# A nanobody against a TfoX C-terminal domain

The target is a TfoX C-terminal domain-containing protein from Planctomycetota, and the binder is a nanobody of 113 residues. All structures and binding changes described here come from a computational model, not from measurement.

Target sequence: MLTWACVGESSMSSKIRMLRNIGPLSSRWLRDAGLIFVDQLRSLGPVAVYQLLQSKGYPVSRNLLWALAAGLQDRDWRELTLDEKSQLEKQLLE

Starting nanobody: QVQLQESGGGLVQPGGSLRLSCAASGTGVRLLNMGWYRQAPGKERELVASIILDEYIRYAESVEGRFTISRDNVKNTLYLQMNSLKPEDTAMYYCRDRARNSWGQGTQVTVSS

Residues are numbered sequentially along each chain, not by an antibody scheme.

The starting design sits against a mostly helical surface. In CDR1, Arg30 rests on target Val7 and Leu32 on target Leu44, while Asn33 hydrogen-bonds to the Leu44 backbone and touches target Ala48. In CDR2, Ile52 meets the same Ala48, Leu53 lies against target Trp4 and Leu44, Glu55 forms a salt bridge with target Lys56, and Tyr56 covers target Gln51 and Ser55. In CDR3, Ala99 touches target Leu44, and Arg96 and Arg98 hold target Glu94 by its side chain and backbone, respectively.

Each step alters the working design, meaning the best so far, and is compared with it.

## 1. Leu53Tyr, Glu55Asn and Arg96Trp

Together, Leu53Tyr, Glu55Asn and Arg96Trp greatly weaken predicted binding. The model cannot place the variant reliably. A larger, more polar ring replaces the leucine against target Trp4 and Leu44, and neutral residues replace the salt-bridge partners of target Lys56 and Glu94. Any of these could matter, and none is kept.

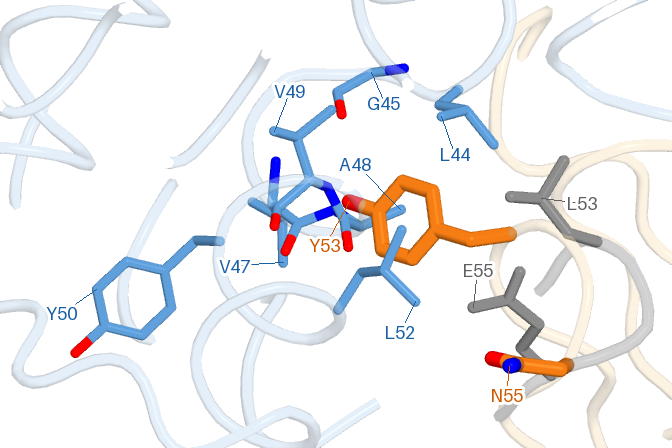
Leu53Tyr and Glu55Asn laid onto the earlier pose near target Leu44, Ala48 and Leu52, with old side chains gray, new ones orange and target residues blue. Dashes in these pictures mark polar contacts in a single prediction; the discussion ignores those that don't recur across predictions.

## 2. Arg30Trp, Leu32Tyr and Ile52Thr

For the variant with Arg30Trp, Leu32Tyr and Ile52Thr, computed affinity is far below that of the working design. No dependable pose emerges. The new CDR1 rings may be too bulky beside target Val7 and Leu44, while threonine offers target Ala48 less nonpolar surface than isoleucine does. The starting design stays.

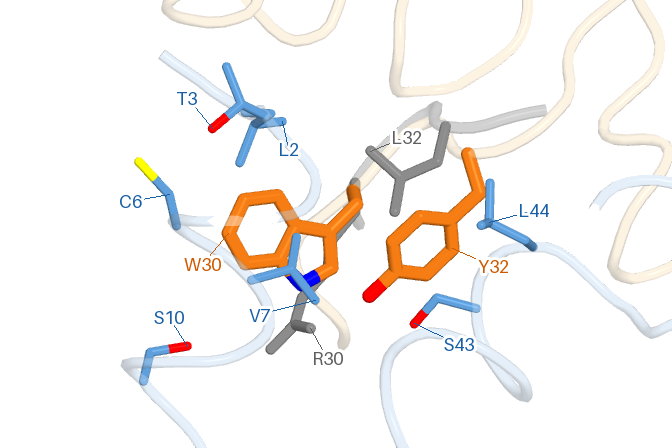
Leu32Tyr and Arg30Trp laid onto the earlier pose near target Leu2, Val7, Ser43 and Leu44.

## 3. Leu32Met

For Leu32Met, the prediction is that binding is essentially flat. The flexible methionine keeps leucine's contact with target Leu44 and also reaches target Leu2 and Ser43. Touching more residues evidently need not improve an interface, and leucine is retained.

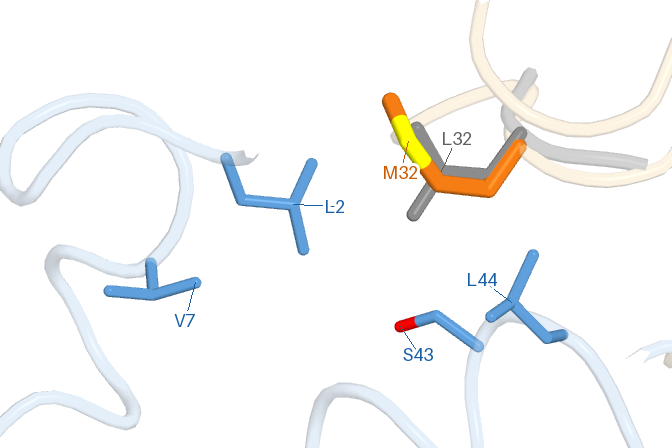
Leu32Met with target Leu2, Val7, Ser43 and Leu44.

## 4. Leu53Ile, Tyr56Ser and Arg96Pro

The combination of Leu53Ile, Tyr56Ser and Arg96Pro merits a look because it severely impairs modelled binding. The variant's position is uncertain. Isoleucine moves a branch nearer the backbone beside target Trp4 and Leu44, serine removes the ring covering target Gln51 and Ser55, and proline cannot pair with target Glu94. These effects cannot be separated, and all three changes are dropped.

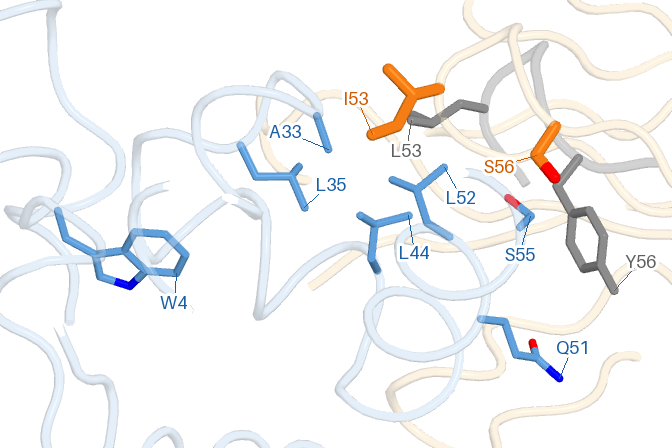
Leu53Ile and Tyr56Ser with target Trp4, Leu44, Gln51, Leu52 and Ser55.

## 5. Leu32Pro

With Leu32Pro, the predicted affinity of the binder for the target rises. Proline preserves the contact with target Leu44 and adds Ser43. Methionine reaches both without benefit, so contacts alone do not explain the gain. Proline's ring restricts the backbone and may hold CDR1 in a shape that suits this surface. Pro32 enters the working design.

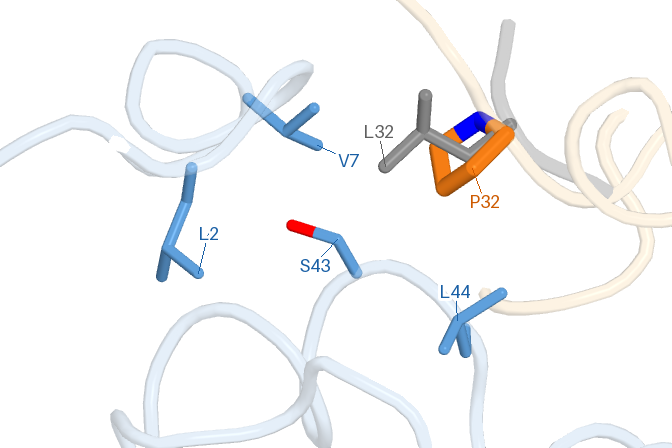
Leu32Pro with target Leu2, Val7, Ser43 and Leu44.

## 6. Arg58Gly

When Arg58Gly is introduced, computed binding declines steeply. In the working design, Arg58 of CDR2 hydrogen-bonds to the backbone of target Leu92 and Glu94, at the end of the chain. Arginine is a long-reaching donor, well suited to exposed carbonyls. Glycine has no side chain and loosens the backbone, and either effect could explain why no reliable pose remains. Arg58 stays.

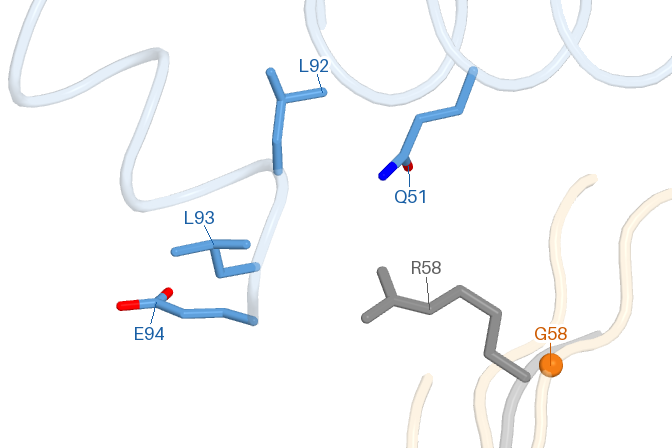
Arg58Gly with target Gln51, Leu92, Leu93 and Glu94.

## 7. Arg30Ile, Ala99Gly and Arg100Tyr

Arg30Ile, Ala99Gly and Arg100Tyr together improve predicted binding. Arg100 only brushes target Ser43, whereas Tyr100 lies against both Arg42 and Ser43. An aromatic ring can rest along an arginine without the repulsion of a second positive charge.

The other positions lose contact. Arg30, by now against target Trp4, becomes an isoleucine that grazes Leu2. Gly99 gives up alanine's packing on target Leu44 and only skims the stretch from Arg42 to Gly45. Elsewhere, framework Tyr37 gains a hydrogen bond to target Glu94, while Arg98 loses its bond to that residue's backbone. No single change can be credited, and all three carry forward.

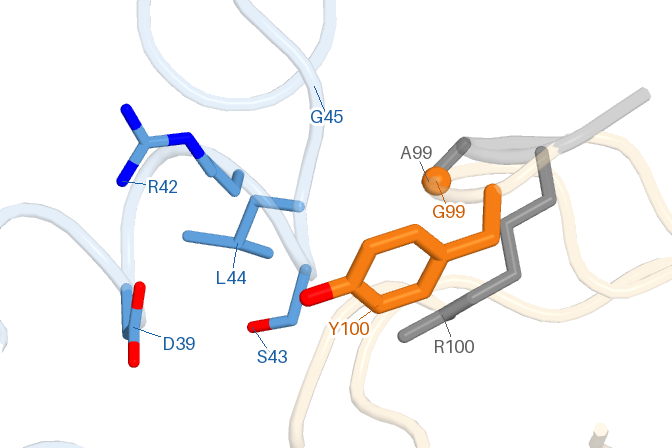
Ala99Gly and Arg100Tyr with target Asp39, Arg42, Ser43, Leu44 and Gly45.

## 8. Tyr56His, Arg58Tyr and Gly99Leu

In the variant carrying Tyr56His, Arg58Tyr and Gly99Leu, expected affinity is sharply decreased. The model settles on no convincing arrangement. Histidine offers target Gln51 and Ser55 a smaller, more polar ring, and leucine may crowd the Arg42 to Gly45 stretch. Losing Arg58's bonds to target Leu92 and Glu94 could be enough, as step 6 suggests. The working design is unchanged.

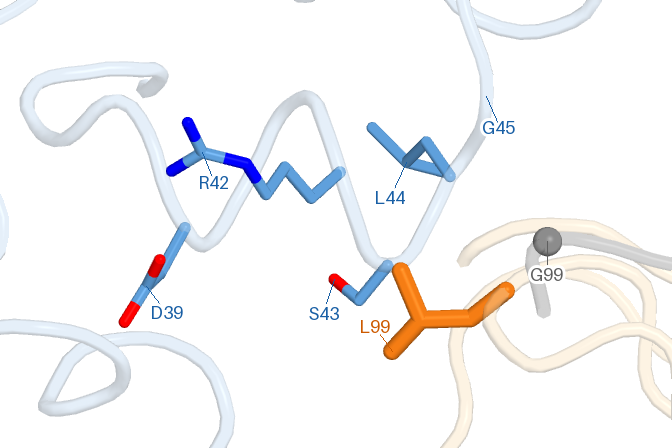
Gly99Leu laid onto the earlier pose near target Arg42, Ser43, Leu44 and Gly45.

## 9. Asn33Phe, Asp97Asn and Tyr100Leu

The computed verdict on Asn33Phe, Asp97Asn and Tyr100Leu is that binding is far down. There is no trustworthy pose to inspect. Phenylalanine's side chain cannot replace Asn33's hydrogen bond to the backbone of target Leu44. Asp97, which just reaches target Ser43, loses its charge, and the ring against target Arg42 is gone. The set is discarded.

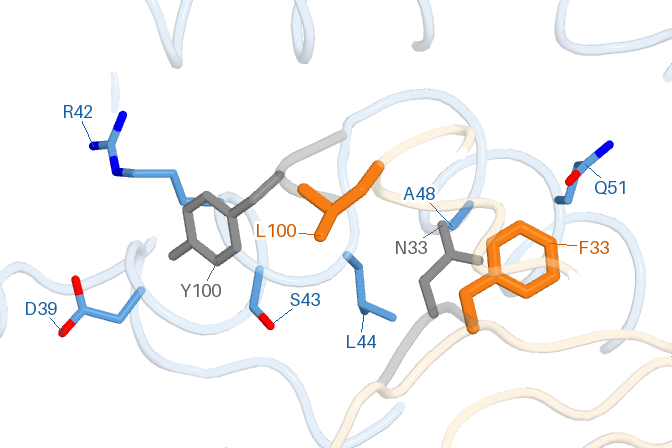
Asn33Phe and Tyr100Leu with target Arg42, Ser43, Leu44 and Ala48.

## 10. Pro32Arg, Gly99Arg and Tyr100Val

Pro32Arg, Gly99Arg and Tyr100Val deserve a look because they greatly impair predicted binding. The variant cannot be positioned with confidence. Pro32 now nestles against target Trp4, Ser43 and Leu44, a largely nonpolar site that seems ill suited to a long, charged residue. Arg99 would bring positive charge near target Arg42, and valine has less reach than Tyr100. None is adopted.

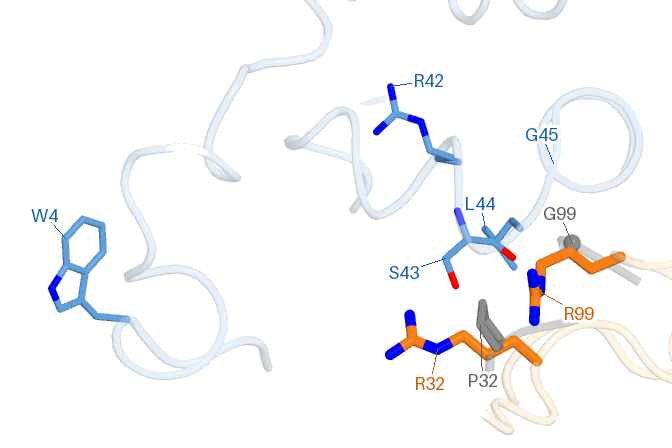
Pro32Arg and Gly99Arg with target Trp4, Arg42, Ser43, Leu44 and Gly45.

## 11. Gly28Met, Val29Ala and Tyr56Ile

With Gly28Met, Val29Ala and Tyr56Ile, modelled affinity rises. Ile56 keeps tyrosine's contacts with target Gln51 and Ser55 and adds Leu52, which binder Glu55 now also touches. A compact, branched side chain plausibly fits closer to this helix.

In CDR1, Met28 retains glycine's backbone-to-backbone hydrogen bond with target Leu2, and Ala29 stays against Leu2 but loses valine's contact with Val7. The new packing is in CDR2, although the gain cannot be assigned to one change. All three join the working design.

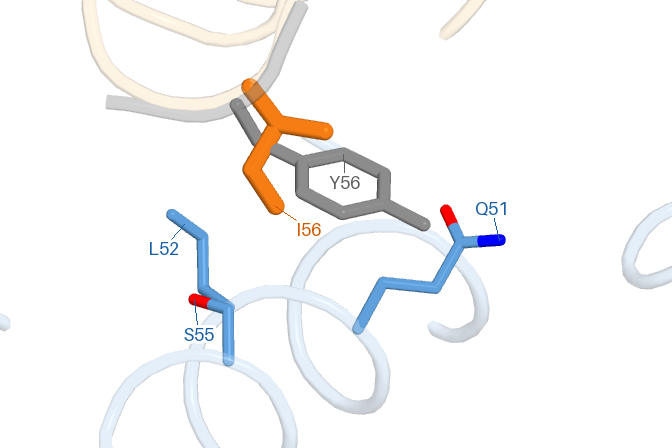
Tyr56Ile with target Gln51, Leu52 and Ser55.

## 12. Met28Asn, Gly99Thr and Tyr100Arg

When Met28Asn, Gly99Thr and Tyr100Arg are introduced, predicted binding declines markedly. Thr99 engages the target more than glycine does, packing against Ser43 and Leu44 and hydrogen-bonding to their backbone. Binder Arg98 also regains its bond to the backbone of target Glu94.

However, neither Asn28 nor Arg100 keeps a stable contact. Binder Ala29 leaves target Leu2, Pro32 leaves target Trp4, and Asn33 shifts its packing from target Leu44 to Ala48. The new hydrogen bonds apparently do not make up for a loosened CDR1 and the missing tyrosine. The variant is set aside.

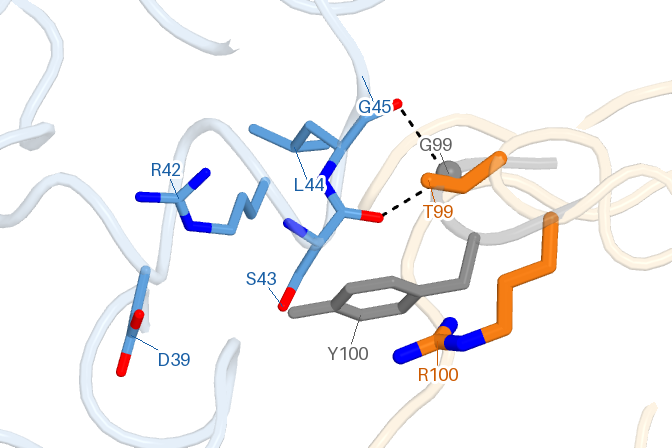
Gly99Thr and Tyr100Arg with target Asp39, Arg42, Ser43, Leu44 and Gly45.

## 13. Asn33Lys, Ile52Ser and Glu55Asp

Asn33Lys, Ile52Ser and Glu55Asp strongly weaken computed binding, leaving no credible pose. Lysine puts a long, charged chain where asparagine bonds to target Leu44. Serine strips away nonpolar surface from against target Ala48 and Leu52, and aspartate may be too short to reach target Lys56. The working design stands.

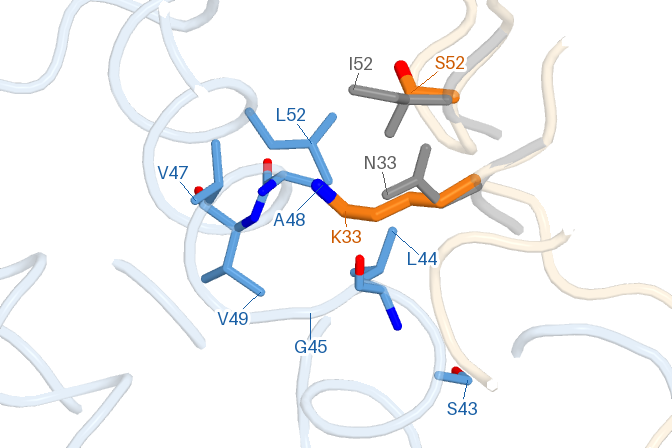
Asn33Lys and Ile52Ser laid onto the earlier pose near target Leu44, Ala48 and Leu52.

## 14. Ile56Trp

For the Ile56Trp variant, predicted affinity is greatly decreased. Tryptophan touches target Leu52 but loses Gln51 and Ser55. The damage spreads: binder Ile52 leaves target Ala48, and Met28 and Ala29 both let go of target Leu2. Since tyrosine is accommodated here in earlier designs, the likely problem is the breadth of the fused rings, which may displace the whole binder. Ile56 stays.

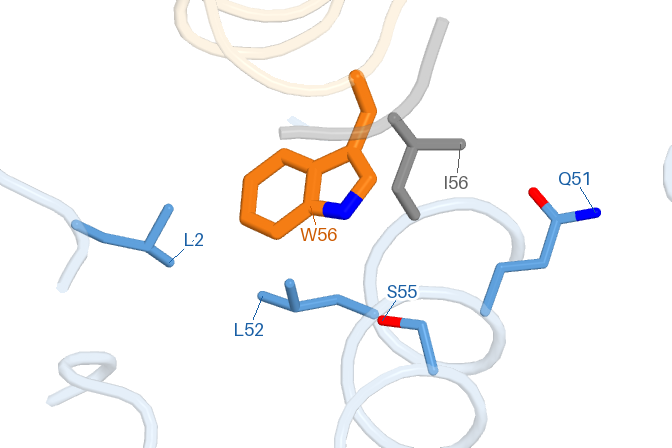
Ile56Trp with target Leu2, Gln51, Leu52 and Ser55.

## 15. Asn33Asp, Leu53Phe and Tyr100Lys

For Asn33Asp, Leu53Phe and Tyr100Lys, the model puts binding far down. It finds no secure placement. Aspartate lacks the amide donor that asparagine can offer the backbone of target Leu44. Phenylalanine may overfill the space among target Trp4, Leu44 and Leu52, and lysine sets a like charge beside target Arg42. None carries forward.

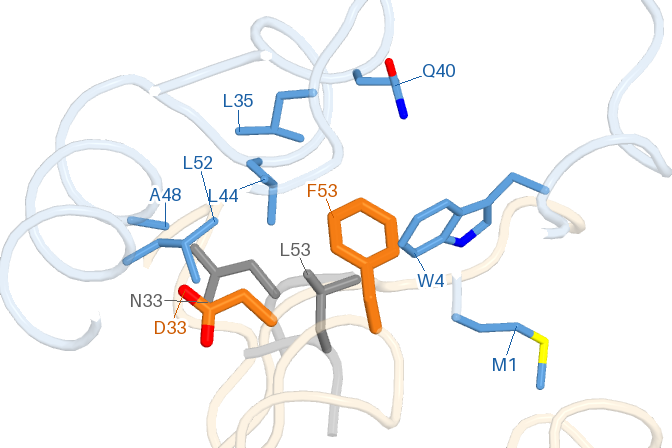
Leu53Phe and Asn33Asp with target Trp4, Leu44, Ala48 and Leu52.

## 16. Ile30Leu, Leu53Val and Arg96Tyr

Ile30Leu, Leu53Val and Arg96Tyr are instructive because they severely impair expected binding. In the working design, Ile30 packs against target Thr3 and Trp4 and shares a backbone hydrogen bond with Leu2. Leu30 keeps only Trp4, and binder Met28 and Ala29 also lose Leu2. The shorter Val53 touches target Leu2 and Trp4 but no longer reaches Leu44 or Leu52. Tyr96 finds no lasting partner, and neither it nor Arg98 forms the earlier salt bridge to target Glu94. With losses in all three loops, the cause is unresolved, and the variant is rejected.

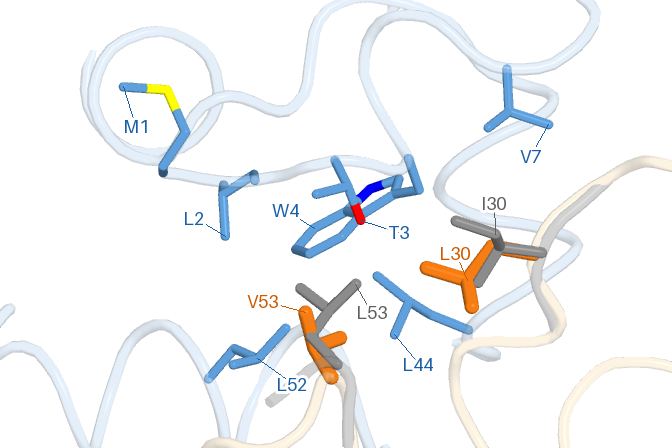
Leu53Val and Ile30Leu with target Leu2, Thr3, Trp4, Leu44 and Leu52.

## 17. Ile30Leu, Ile52Tyr and Tyr100Trp

With Ile30Leu, Ile52Tyr and Tyr100Trp, computed affinity falls a long way. No pose is well supported. Leucine may again disturb the pairing with target Leu2, though it is never tested alone. Larger rings must also fit against target Ala48 and Leu52, and against Arg42 and Ser43. The changes are not kept.

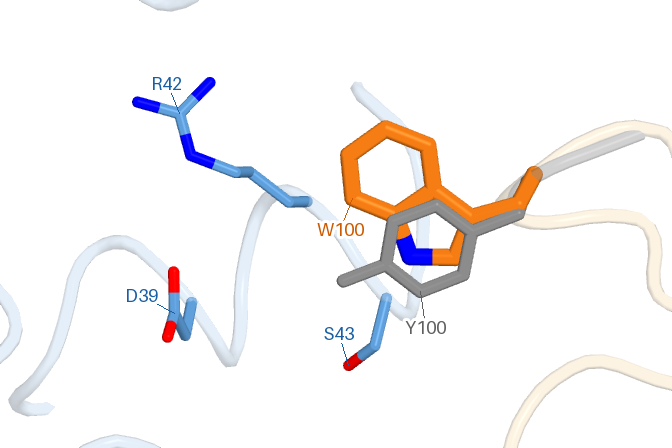
Tyr100Trp laid onto the earlier pose near target Asp39, Arg42 and Ser43.

## 18. Ala29Val, Ile56Thr and Asp97Glu

When Ala29Val, Ile56Thr and Asp97Glu are introduced, modelled binding drops sharply. The binder's placement becomes uncertain. Valine beside target Leu2 is tolerated in earlier designs, which points tentatively to the other changes. Threonine puts a hydroxyl into the packing against target Gln51, Leu52 and Ser55, and glutamate lengthens a residue at the edge of target Ser43. The working design remains.

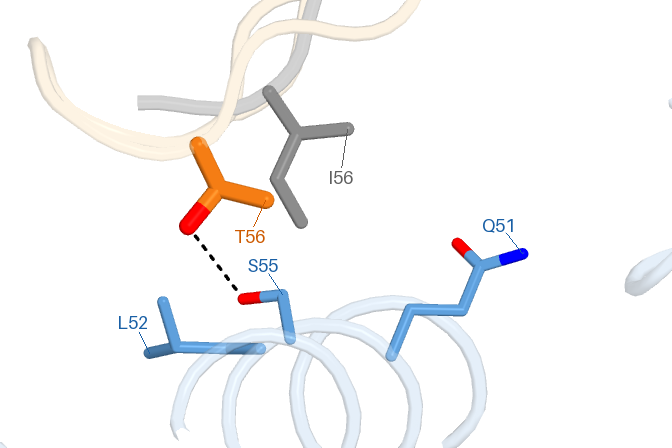
Ile56Thr with target Gln51, Leu52 and Ser55.

## 19. Tyr100His

Tyr100His has little or no effect on predicted binding. The smaller ring stays against target Ser43 but loses Arg42, and binder Arg96 loses its salt bridge to target Glu94. Neither interaction therefore seems essential in this setting. With no gain, Tyr100 is retained.

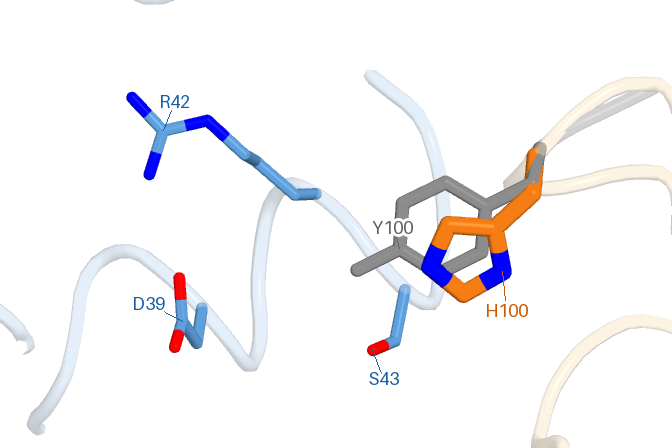
Tyr100His with target Asp39, Arg42 and Ser43.

## The final design

The best design is the one from step 11, predicted to bind far better than the start and modelled with a confident interface. It carries Gly28Met, Val29Ala, Arg30Ile, Leu32Pro, Tyr56Ile, Ala99Gly and Arg100Tyr.

Final nanobody: QVQLQESGGGLVQPGGSLRLSCAASGTMAILPNMGWYRQAPGKERELVASIILDEIIRYAESVEGRFTISRDNVKNTLYLQMNSLKPEDTAMYYCRDRGYNSWGQGTQVTVSS

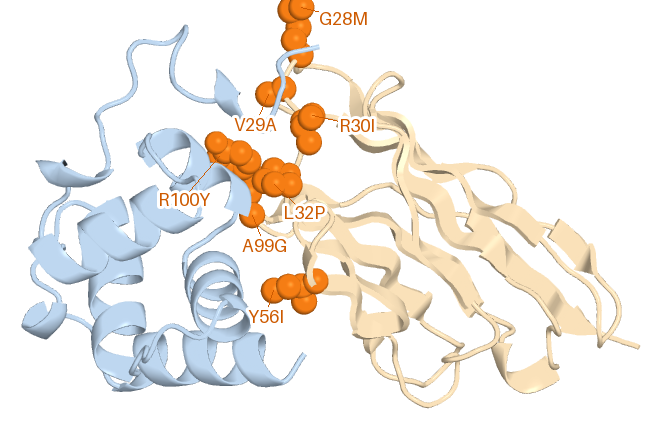
The whole final complex, with the target pale blue, the binder pale orange and side chains that differ from the start as orange spheres.

## What this target wants from a binder

The predictions favor compact, nonpolar side chains over target Trp4, Leu44, Ala48 and Leu52, supplied by binder Ile30, Pro32, Ile52, Leu53 and Ile56. Proline at 32 is the only gain traced to a single change. They also favor a CDR1 that pairs with the target's N-terminus, where the backbones of binder residues 28 and 30 bond to Leu2 and Ala29 rests against it.

Polar residues surround this core. Binder Asn33 bonds to the backbone of target Leu44, and Glu55 pairs with target Lys56. Tyr37, Arg96 and Arg98 gather around target Glu94, although the Arg96 bridge appears dispensable. Arginine is favored at binder position 58, where glycine alone is very costly. Beside target Arg42 and Ser43, the preferred arrangement is glycine at 99 with tyrosine or histidine at 100.

The predictions argue directly against tryptophan at binder position 56. Less certainly, because the changes come in groups, they argue against large rings or polar replacements in the nonpolar core, replacing Asn33, and positive charge near target Arg42. Extra contacts at one position are not favored when CDR1 loses its hold in exchange.